Substitutions in an antibody Fv directed at YgiN

The target is quinol monooxygenase YgiN from the Terrabacteria group: MLIIAGSLRVAPEDRDGYVASLDNLIRTTRAKPGCLDFVIAADPVDPGRVNLLERWESEELLAAHQATADVPEPVTEILTDTVRKYSIASVGPVF

The starting Fv, numbered sequentially along each chain, is: VH: QVQLVQSGAEVKKPGSSVKVSCKASGYTFSLHHMHWVRQAPGQGLEWIGVINNLLSLIAYNQKFKGRATITADKSTSTAYMELSSLRSEDTAVYYCARATYVKETKGPYIDVWGQGTLVTVSS VL: QIQLTQSPSSLSASVGDRVTITCSASSSSDLFYWYQQKPGKAPKAWIYKVTNLVSGVPSRFSGSGSGTDYTLTISSLQPEDFATYYCQQKYDNTYTFGGGTKVEIK

Predicted starting complex, target first:
Amino acid sequence: MLIIAGSLRVAPEDRDGYVASLDNLIRTTRAKPGCLDFVIAADPVDPGRVNLLERWESEELLAAHQATADVPEPVTEILTDTVRKYSIASVGPVF
Amino acid sequence: QVQLVQSGAEVKKPGSSVKVSCKASGYTFSLHHMHWVRQAPGQGLEWIGVINNLLSLIAYNQKFKGRATITADKSTSTAYMELSSLRSEDTAVYYCARATYVKETKGPYIDVWGQGTLVTVSS
Amino acid sequence: QIQLTQSPSSLSASVGDRVTITCSASSSSDLFYWYQQKPGKAPKAWIYKVTNLVSGVPSRFSGSGSGTDYTLTISSLQPEDFATYYCQQKYDNTYTFGGGTKVEIK
């Protein structure tokens, strides 16, 4: 199991247009084999921040998605990113 | 300032593979799409594919799907293109090329090219 | 898969001539580009989104067209314009180049 997570920063005036430009990518990716979660969303308190979370069953299914993905237009400059891939050793209940 | 520096020329035998690297500097690697384009000697340009370096999303020319593999390493700001099952027809100069943003132009276009990598496939 | 046919494949022209290069697509495109390439050098983007000149491209260049038919025009050819010109289109996340048009002195 893999998690891809972090945040992006854009100019506050561009944030909502950027997130809107990803609608098709989000809808199509959520329907793909091995996609457990796929979220790219505006942060509710920081107007320049976009939050990203993906969960994938396997490296193979992630790679298949990446090779067949709709590549979104580069609509705005991304000022910073903290996005990383994490290989998950174990999954369990919070308690 | 902005530079794309590619790996050196290679001589390969038919049936083998080649992996060309493209190291980016002078800009934030994850923020720009990267294209791969080749040109056989005396011939025209042929598009291989494009990667979104932020999300690692890739589109390929159908001609190369199954033989070409485009990847990137954000930690080293380096893009890669690997071509397998080489034939003499794959002899070409291979370019990496960076695209611009839509916001600062009326649409994206390729603004910076690597110096090219000659791959020669001969028996 | 869209095919681009450039015409002519080569031409000879004199300084000051008006030059027209055409590019026909097998079906409509999302985006359309022109590139200039000189011998031994990487290509340069020249025109993007059909009509927009890349920064630094002289105003004697223009692009036009829609649907399947596109044109690059040089209103008064200059010595530095002798090069090969390629059209390129984008459709459905993929790109295709035309075969090129070589513009030569004569």

All structures and binding effects described here are computed predictions, and none has been measured.

The first round makes the substitution H:p.Leu31Ile (H: marks the binder's heavy chain and L: its light chain, while target residues carry no prefix). H:Leu31, in CDR-H1, rests against Glu77 and Ile78. Predicted affinity after the substitution is about the same. Isoleucine touches the same residues, so moving the branch point appears to matter little. The starting Fv remains the working design.

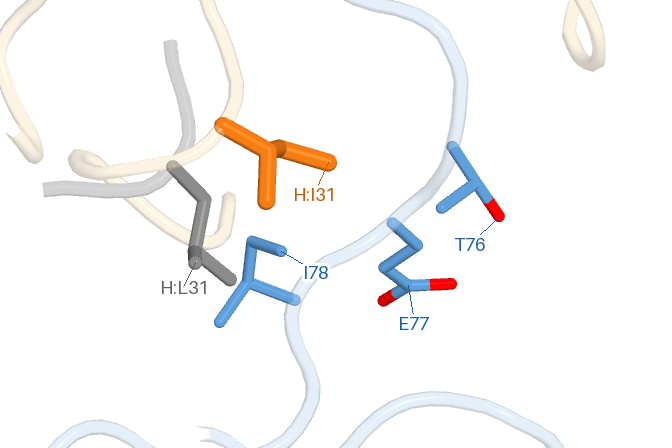
H:p.Leu31Ile beside Thr76, Glu77 and Ile78, with the old side chain in gray, the new one in orange and target residues in blue. Dashes in these pictures mark polar contacts in a single prediction; only those that persist from model to model count as bonds in the text.

Round two tests H:p.Ser30Arg + H:p.Ser56Tyr + H:p.Lys103Tyr + L:p.Lys90His. H:Ser30 hydrogen-bonds to Asp81 and H:Ser56 lies against Gln66, while H:Lys103 in CDR-H3 and L:Lys90 in CDR-L3 form salt bridges with Asp14 and Glu73, respectively. The combination probably impairs binding severely and is dropped. No reliable complex emerges. Loss of the charge pairs and crowding at the former serines are both plausible causes.

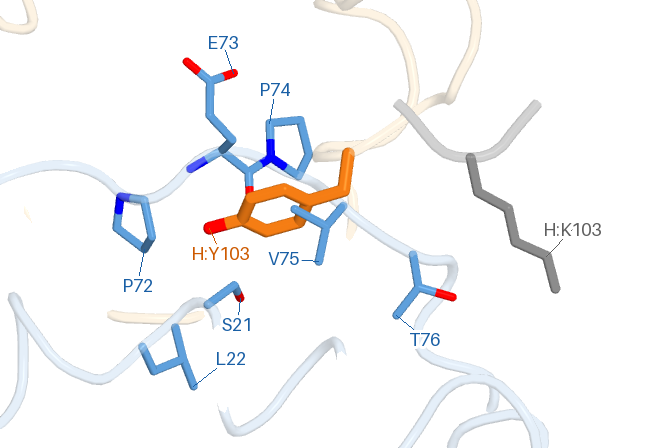
H:p.Lys103Tyr, overlaid on the earlier pose, with Ser21, Leu22 and Pro72 to Thr76.

Round three, H:p.Leu31His, replaces the leucine beside Glu77 and Ile78 with a polar ring. It makes predicted binding much stronger and enters the working design. The histidine lies against Ile78 and Thr80 and hydrogen-bonds to Asp81 and the Ile78 backbone. Elsewhere, L:Lys90 settles against Glu73, while H:His33 and H:Leu57 lose contacts with Pro72. The likely advantage is that imidazole both fills space and satisfies polar groups where the target's loop runs into a strand, whereas leucine and isoleucine can only fill space.

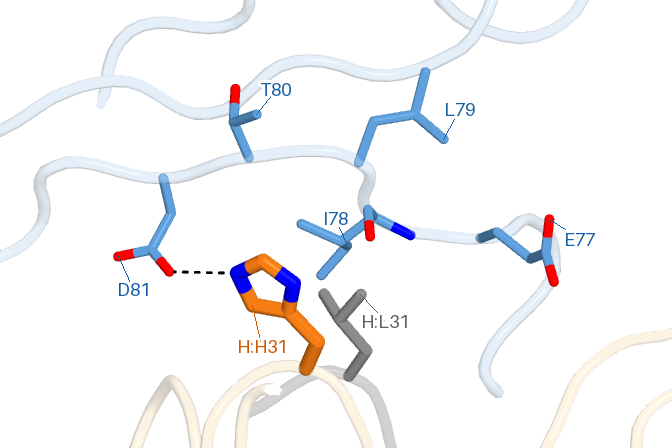
H:p.Leu31His with the target segment from Glu77 to Asp81.

Round four combines H:p.His33Phe + H:p.Leu55Ile + H:p.Pro108Thr + L:p.Lys90Ala. H:His33 and H:Pro108 touch Pro74, H:Leu55 grazes Leu25, Leu52, Glu54 and Gln66, and L:Lys90 pairs with Glu73. Modelled affinity after these substitutions is greatly reduced, and none is kept. The Fv cannot be placed with confidence. Alanine cannot supply the salt bridge, but its effect is inseparable from the other changes.

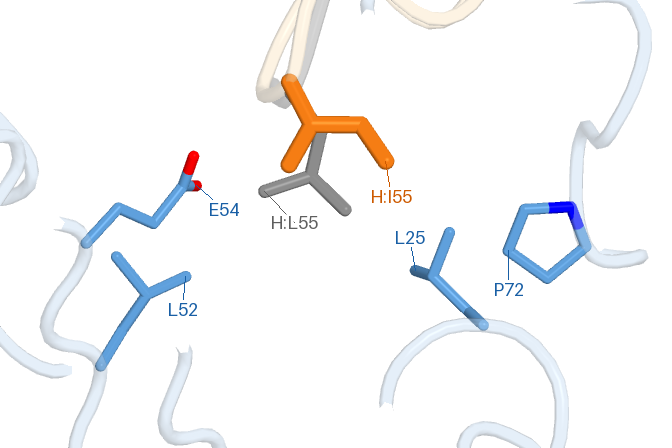
H:p.Leu55Ile, overlaid on the earlier pose, among Leu25, Leu52, Glu54 and Pro72.

Round five brings H:p.His31Glu + H:p.Ser56Gln + H:p.Pro108Tyr + L:p.Leu31Tyr. H:His31 bonds to Ile78 and Asp81, and the other residues touch Gln66, Pro74 and Glu73, in that order. The set probably impairs binding, so the working design stands. Both tyrosines keep their predecessors' partners, but H:Gln56 only brushes Gln66, and H:Glu31 meets Ile78 and Leu79 without the histidine's hydrogen bonds. A carboxylate is presumably a poor neighbor for Asp81, although it is not tested alone.

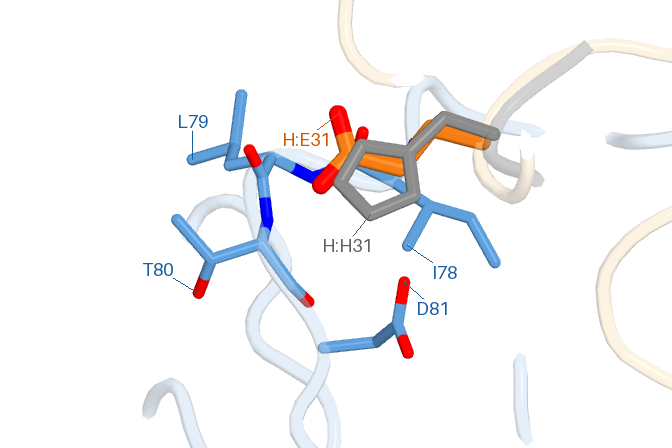
H:p.His31Glu beside Ile78, Leu79, Thr80 and Asp81.

Round six alters CDR-H2 with H:p.Leu57Glu + H:p.Ile58Met. H:Leu57 sits against the helical residues Leu25 and His65, and H:Ile58 shares a backbone-to-backbone hydrogen bond with Gln66. The pair makes computed binding far weaker and is discarded. Without a trustworthy structure the cause is uncertain, though putting a charge against Leu25 would be expected to carry a desolvation cost.

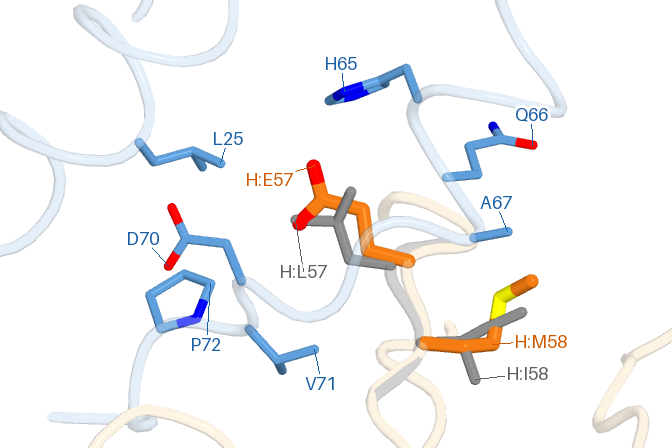
H:p.Leu57Glu + H:p.Ile58Met, overlaid on the earlier pose, near Leu25, His65 and Gln66.

Round seven, H:p.Leu54Ser, changes a CDR-H2 residue that lies against Asp81 and Val83. Predicted affinity after this substitution is reduced, and leucine stays. Serine makes only glancing contact with Leu8, Tyr18, Ile78 and Asp81. H:Ser30 and H:His31 also lose their hydrogen bonds to Asp81, the histidine engaging Glu77 and Leu79 instead. The leucine's bulk therefore seems both to cover the target surface and to keep CDR-H1 aligned with Asp81.

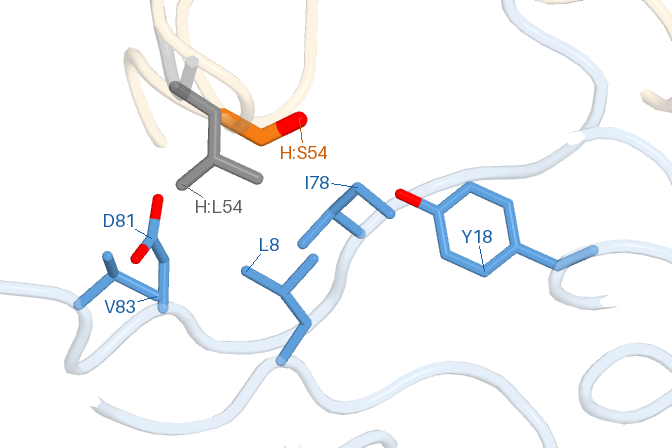
H:p.Leu54Ser among Leu8, Tyr18, Ile78, Asp81 and Val83.

Round eight tests H:p.Ser30Ala + H:p.Ile58Pro + H:p.Lys103Arg + L:p.Asn93Val. H:Ser30 bonds to Asp81 and H:Ile58 to Gln66, H:Lys103 pairs with Glu13 and Asp14, and L:Asn93 touches Asp70 while bonding to the backbone of Ala69 and Val71. Together the substitutions probably impair binding greatly, and they are set aside. The binding geometry is unresolved. Proline has no backbone amide hydrogen, and alanine and valine have no polar side-chain groups, so several hydrogen bonds may fail together.

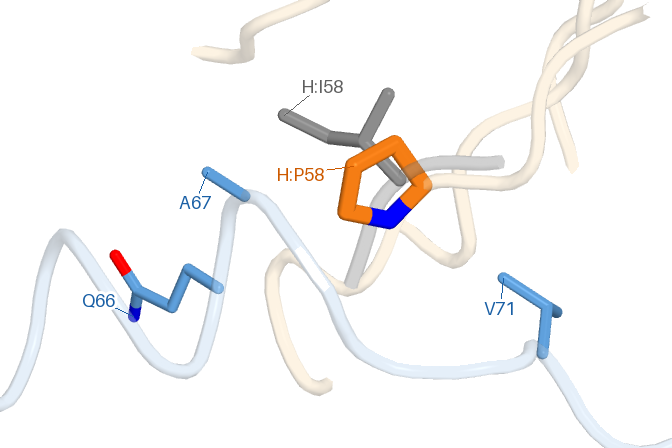
H:p.Ile58Pro with Gln66, Ala67 and Val71.

Round nine applies H:p.Ser30Asn + H:p.Asn52Phe + H:p.Tyr101Met + H:p.Lys106Asn. H:Tyr101, in CDR-H3, lies along Val75, Thr76 and Glu77 and bonds to the Val75 backbone. H:Ser30 bonds to Asp81, H:Asn52 skims Val71, and H:Lys106 has no lasting partner. The set makes predicted binding far weaker and is not retained. No dependable pose is available to explain this, but removing the aromatic ring from the target's loop is one candidate.

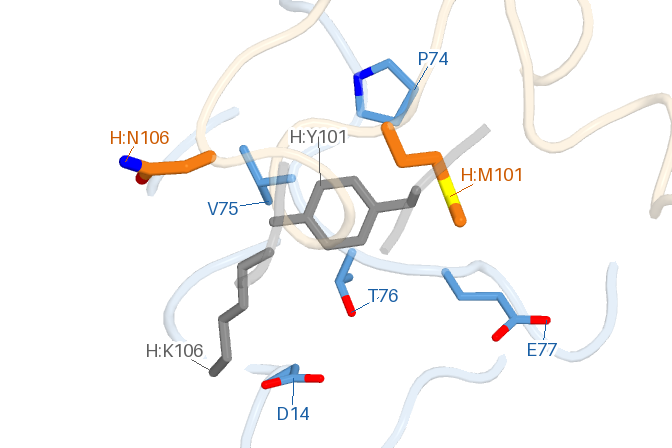
H:p.Tyr101Met + H:p.Lys106Asn with Asp14 and Pro74 to Glu77.

Round ten pairs H:p.His33Phe + L:p.Tyr95Pro. H:His33 touches Pro74, and L:Tyr95 hydrogen-bonds to Glu73. Computed affinity after the pair is reduced, leaving the working design as it is. Phenylalanine spreads over Val71, Pro72 and Pro74, but proline makes no steady contact, and the framework residue H:Lys74 loses its salt bridge with Asp81. The wider nonpolar contact apparently fails to repay the polar losses.

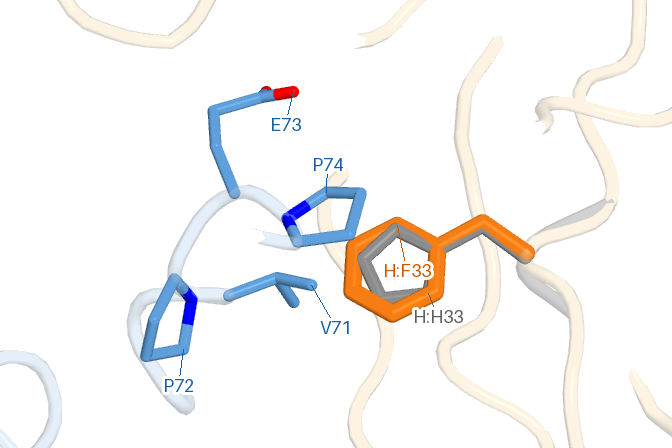
H:p.His33Phe beside the target loop from Val71 to Pro74.

Round eleven introduces H:p.His33Asp + H:p.Tyr101Ile + H:p.Lys103Glu + L:p.Tyr95Phe. The original residues engage, in order, Pro74, the stretch from Val75 to Glu77, the acidic pair Glu13 and Asp14, and Glu73. The combination probably impairs binding severely and is dropped. The complex is too uncertain for contacts to be read. New carboxylates may be repelled by this acidic surface, and phenylalanine has no hydroxyl to offer Glu73.

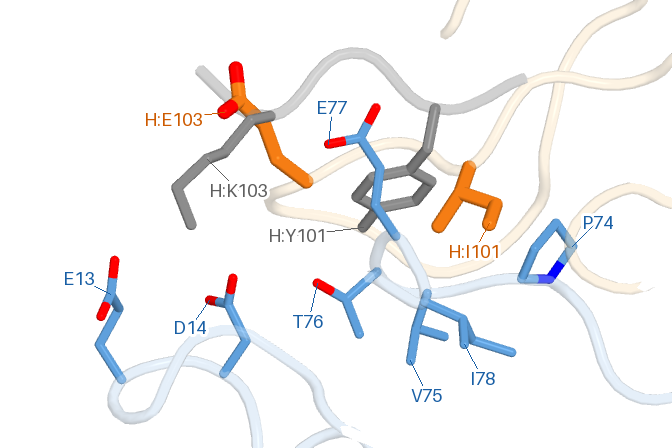
H:p.Tyr101Ile + H:p.Lys103Glu, overlaid on the earlier pose, with Glu13, Asp14 and Pro74 to Ile78.

Round twelve tests H:p.Ser30Asn + H:p.Ser56Val + H:p.Ala59Leu + H:p.Ala99His. The serines contact Asp81 and Gln66, H:Ala59 just reaches Val71, and H:Ala99 in CDR-H3 has no steady partner. The set makes predicted binding stronger, and all of it joins the working design. H:Asn30 and H:Val56 keep the serines' contacts, H:Leu59 brushes Ala69 to Val71, and H:His99 now rests on Pro74. H:His33 and H:Val50 close on Val71 and L:Tyr33 bonds to Glu73, although salt bridges to Asp14 and Asp81 and the bond from L:Asn93 to Val71 are lost. A closer fit around the target's loop may explain the gain, but no single substitution can be credited.

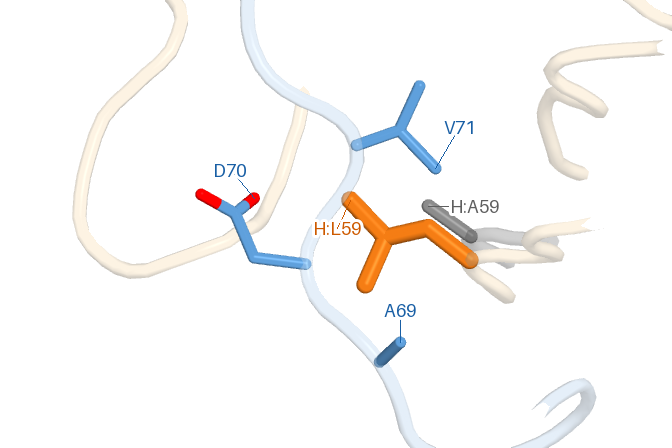
H:p.Ala59Leu beside Ala69, Asp70 and Val71.

Round thirteen is H:p.Ile58Leu + L:p.Tyr33Arg. H:Ile58 holds the backbone bond to Gln66, and L:Tyr33 in CDR-L1 bonds to Glu73. Modelled affinity after the pair is essentially unchanged, and it is not adopted. Leucine preserves the backbone bond and arginine forms a salt bridge with Glu73, which seems to be worth about as much as the hydrogen bond it replaces.

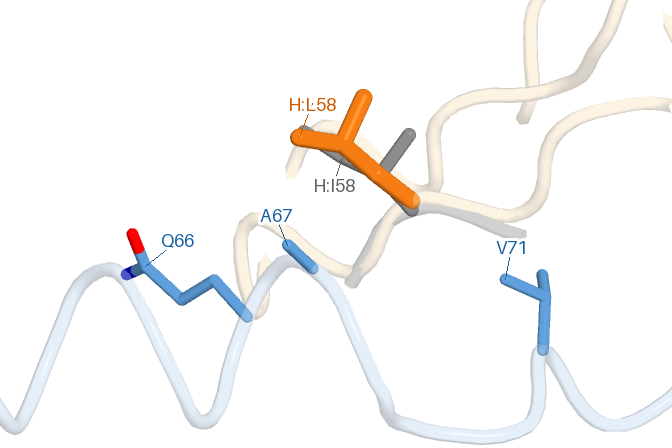
H:p.Ile58Leu with Gln66, Ala67 and Val71.

Round fourteen, H:p.Ile58Val, changes that same partner of Gln66 alone. It probably makes no appreciable difference to binding, and isoleucine stays. The hydrogen bond persists. Because it runs through the main chain, these similar aliphatic side chains are likely interchangeable.

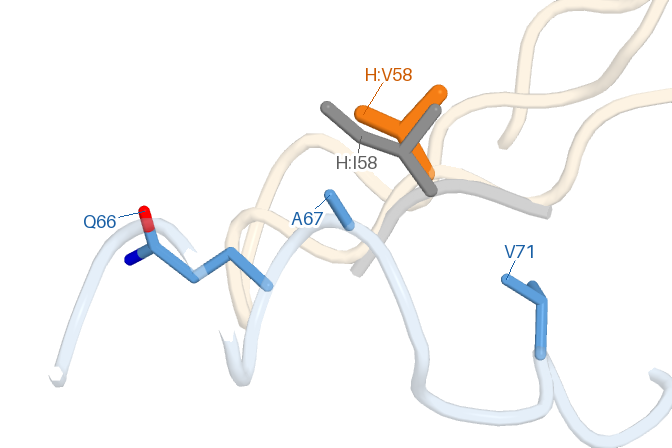
H:p.Ile58Val near Gln66, Ala67 and Val71.

Round fifteen, H:p.Asn52Trp, enlarges a CDR-H2 residue that only skims Val71. It leaves predicted binding little different and is not carried forward. Tryptophan lies against Pro72, H:His33 bonds to the Pro72 backbone, and H:Leu54 and H:Leu55 reach Leu8 and Leu52, respectively. These added contacts do not explain the neutral result.

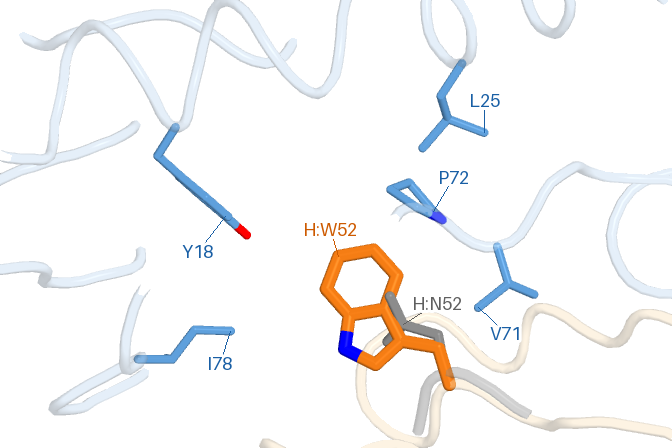
H:p.Asn52Trp among Tyr18, Leu25, Val71, Pro72 and Ile78.

Round sixteen combines H:p.His31Leu + H:p.Val56Asp + H:p.His99Phe + H:p.Pro108Ala. H:His31 bonds to Ile78 and Asp81, H:Val56 touches Gln66, and H:His99 and H:Pro108 both meet Pro74. Predicted affinity after these substitutions is reduced, and the working design stands. H:Leu31 covers Ile78 to Thr80 without hydrogen bonds, while the other new residues keep their partners. Since the reverse exchange helps on its own in round three, losing H:His31 is the likeliest cause.

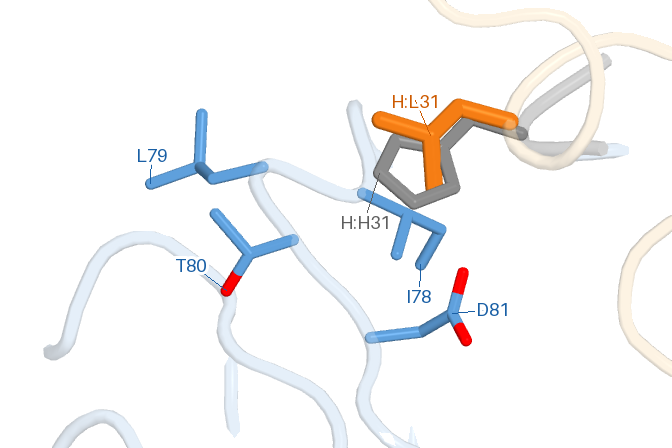
H:p.His31Leu beside Ile78, Leu79, Thr80 and Asp81.

Round seventeen tests H:p.Val56Leu + H:p.Tyr101Met. The valine rests on Gln66 and the tyrosine on Val75 and Thr76. The pair probably impairs binding greatly and is discarded. H:Leu56 scarcely reaches Gln66, although H:Leu55 and H:Leu57 gain contact with it, and methionine lies along Pro74 to Thr76. The contacts hardly account for so large a loss. H:Met101 also appears in round nine, which hints that a flexible chain cannot stand in for the rigid ring.

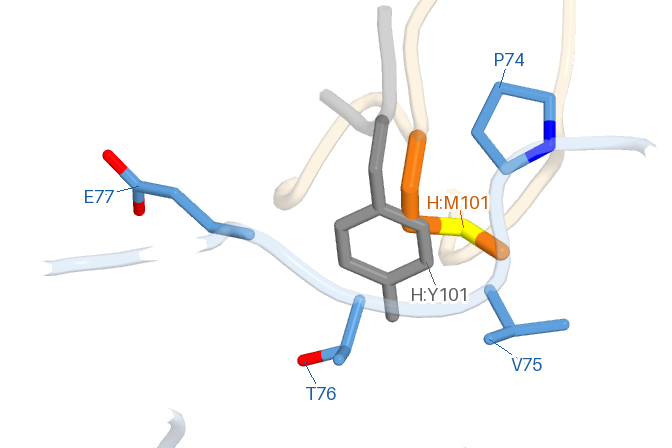
H:p.Tyr101Met along Pro74, Val75, Thr76 and Glu77.

Round eighteen applies H:p.Leu59Ala + H:p.Pro108Ala. H:Leu59 lightly touches Ala69 to Val71, and H:Pro108 meets Pro74. The pair makes computed binding stronger and enters the working design. H:Ala59 still grazes Ala69 and Val71, and H:Ala108 keeps Pro74. L:Asn93 gains hydrogen bonds to the backbone of Ala69 and Val71, and H:Leu54 reaches Ile78, while H:His33 leaves Val71 and L:Lys90 loses a salt bridge with Asp70. Smaller residues may let the target's loop settle against CDR-L3, though neither substitution is tested alone.

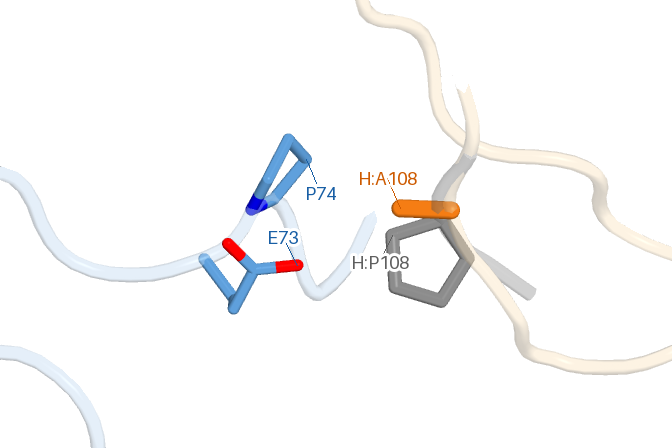
H:p.Pro108Ala beside Glu73 and Pro74.

The best design overall carries H:p.Ser30Asn + H:p.Leu31His + H:p.Ser56Val + H:p.Ala99His + H:p.Pro108Ala. It is predicted to bind far better than the starting Fv, with a confidently modelled interface. Its sequence is: VH: QVQLVQSGAEVKKPGSSVKVSCKASGYTFNHHHMHWVRQAPGQGLEWIGVINNLLVLIAYNQKFKGRATITADKSTSTAYMELSSLRSEDTAVYYCARHTYVKETKGAYIDVWGQGTLVTVSS VL: QIQLTQSPSSLSASVGDRVTITCSASSSSDLFYWYQQKPGKAPKAWIYKVTNLVSGVPSRFSGSGSGTDYTLTISSLQPEDFATYYCQQKYDNTYTFGGGTKVEIK

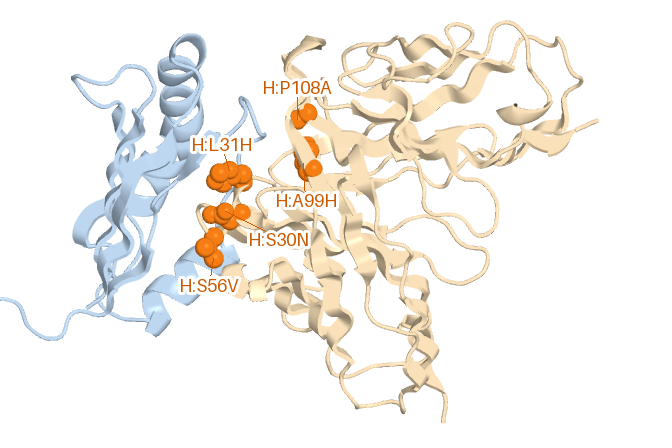
The whole final complex, with the target in pale blue, the binder in pale orange and side chains that differ from the start as orange spheres.

The predictions favor a binder that follows YgiN's loop from Ala69 to Ile78 and offers hydrogen bonds to Asp81 on the adjoining strand. The clearest preferences, each isolated by a single substitution, are histidine over an aliphatic residue at H:31 and leucine over serine at H:54. Nearby, either serine or asparagine at H:30 can bond to Asp81.

The remaining preferences rest mostly on combined substitutions and are less certain. The favored arrangement surrounds Pro74 with H:His33, H:His99, H:Tyr101 and a small residue at H:108. It meets Glu73 with the positive charge of L:Lys90 and the hydrogen bonds of L:Tyr33 and L:Tyr95, and holds the loop's backbone with L:Asn93. On the helical side, it keeps a nonpolar H:Leu57 against Leu25 and a backbone bond to Gln66 from H:58, where isoleucine, leucine and valine all serve.

The predictions disfavor variants that bring acidic side chains to this already acidic site, remove the partners of Glu73, put proline at H:58 or give up the ring at H:101. Added bulk and extra contacts do not by themselves raise predicted affinity.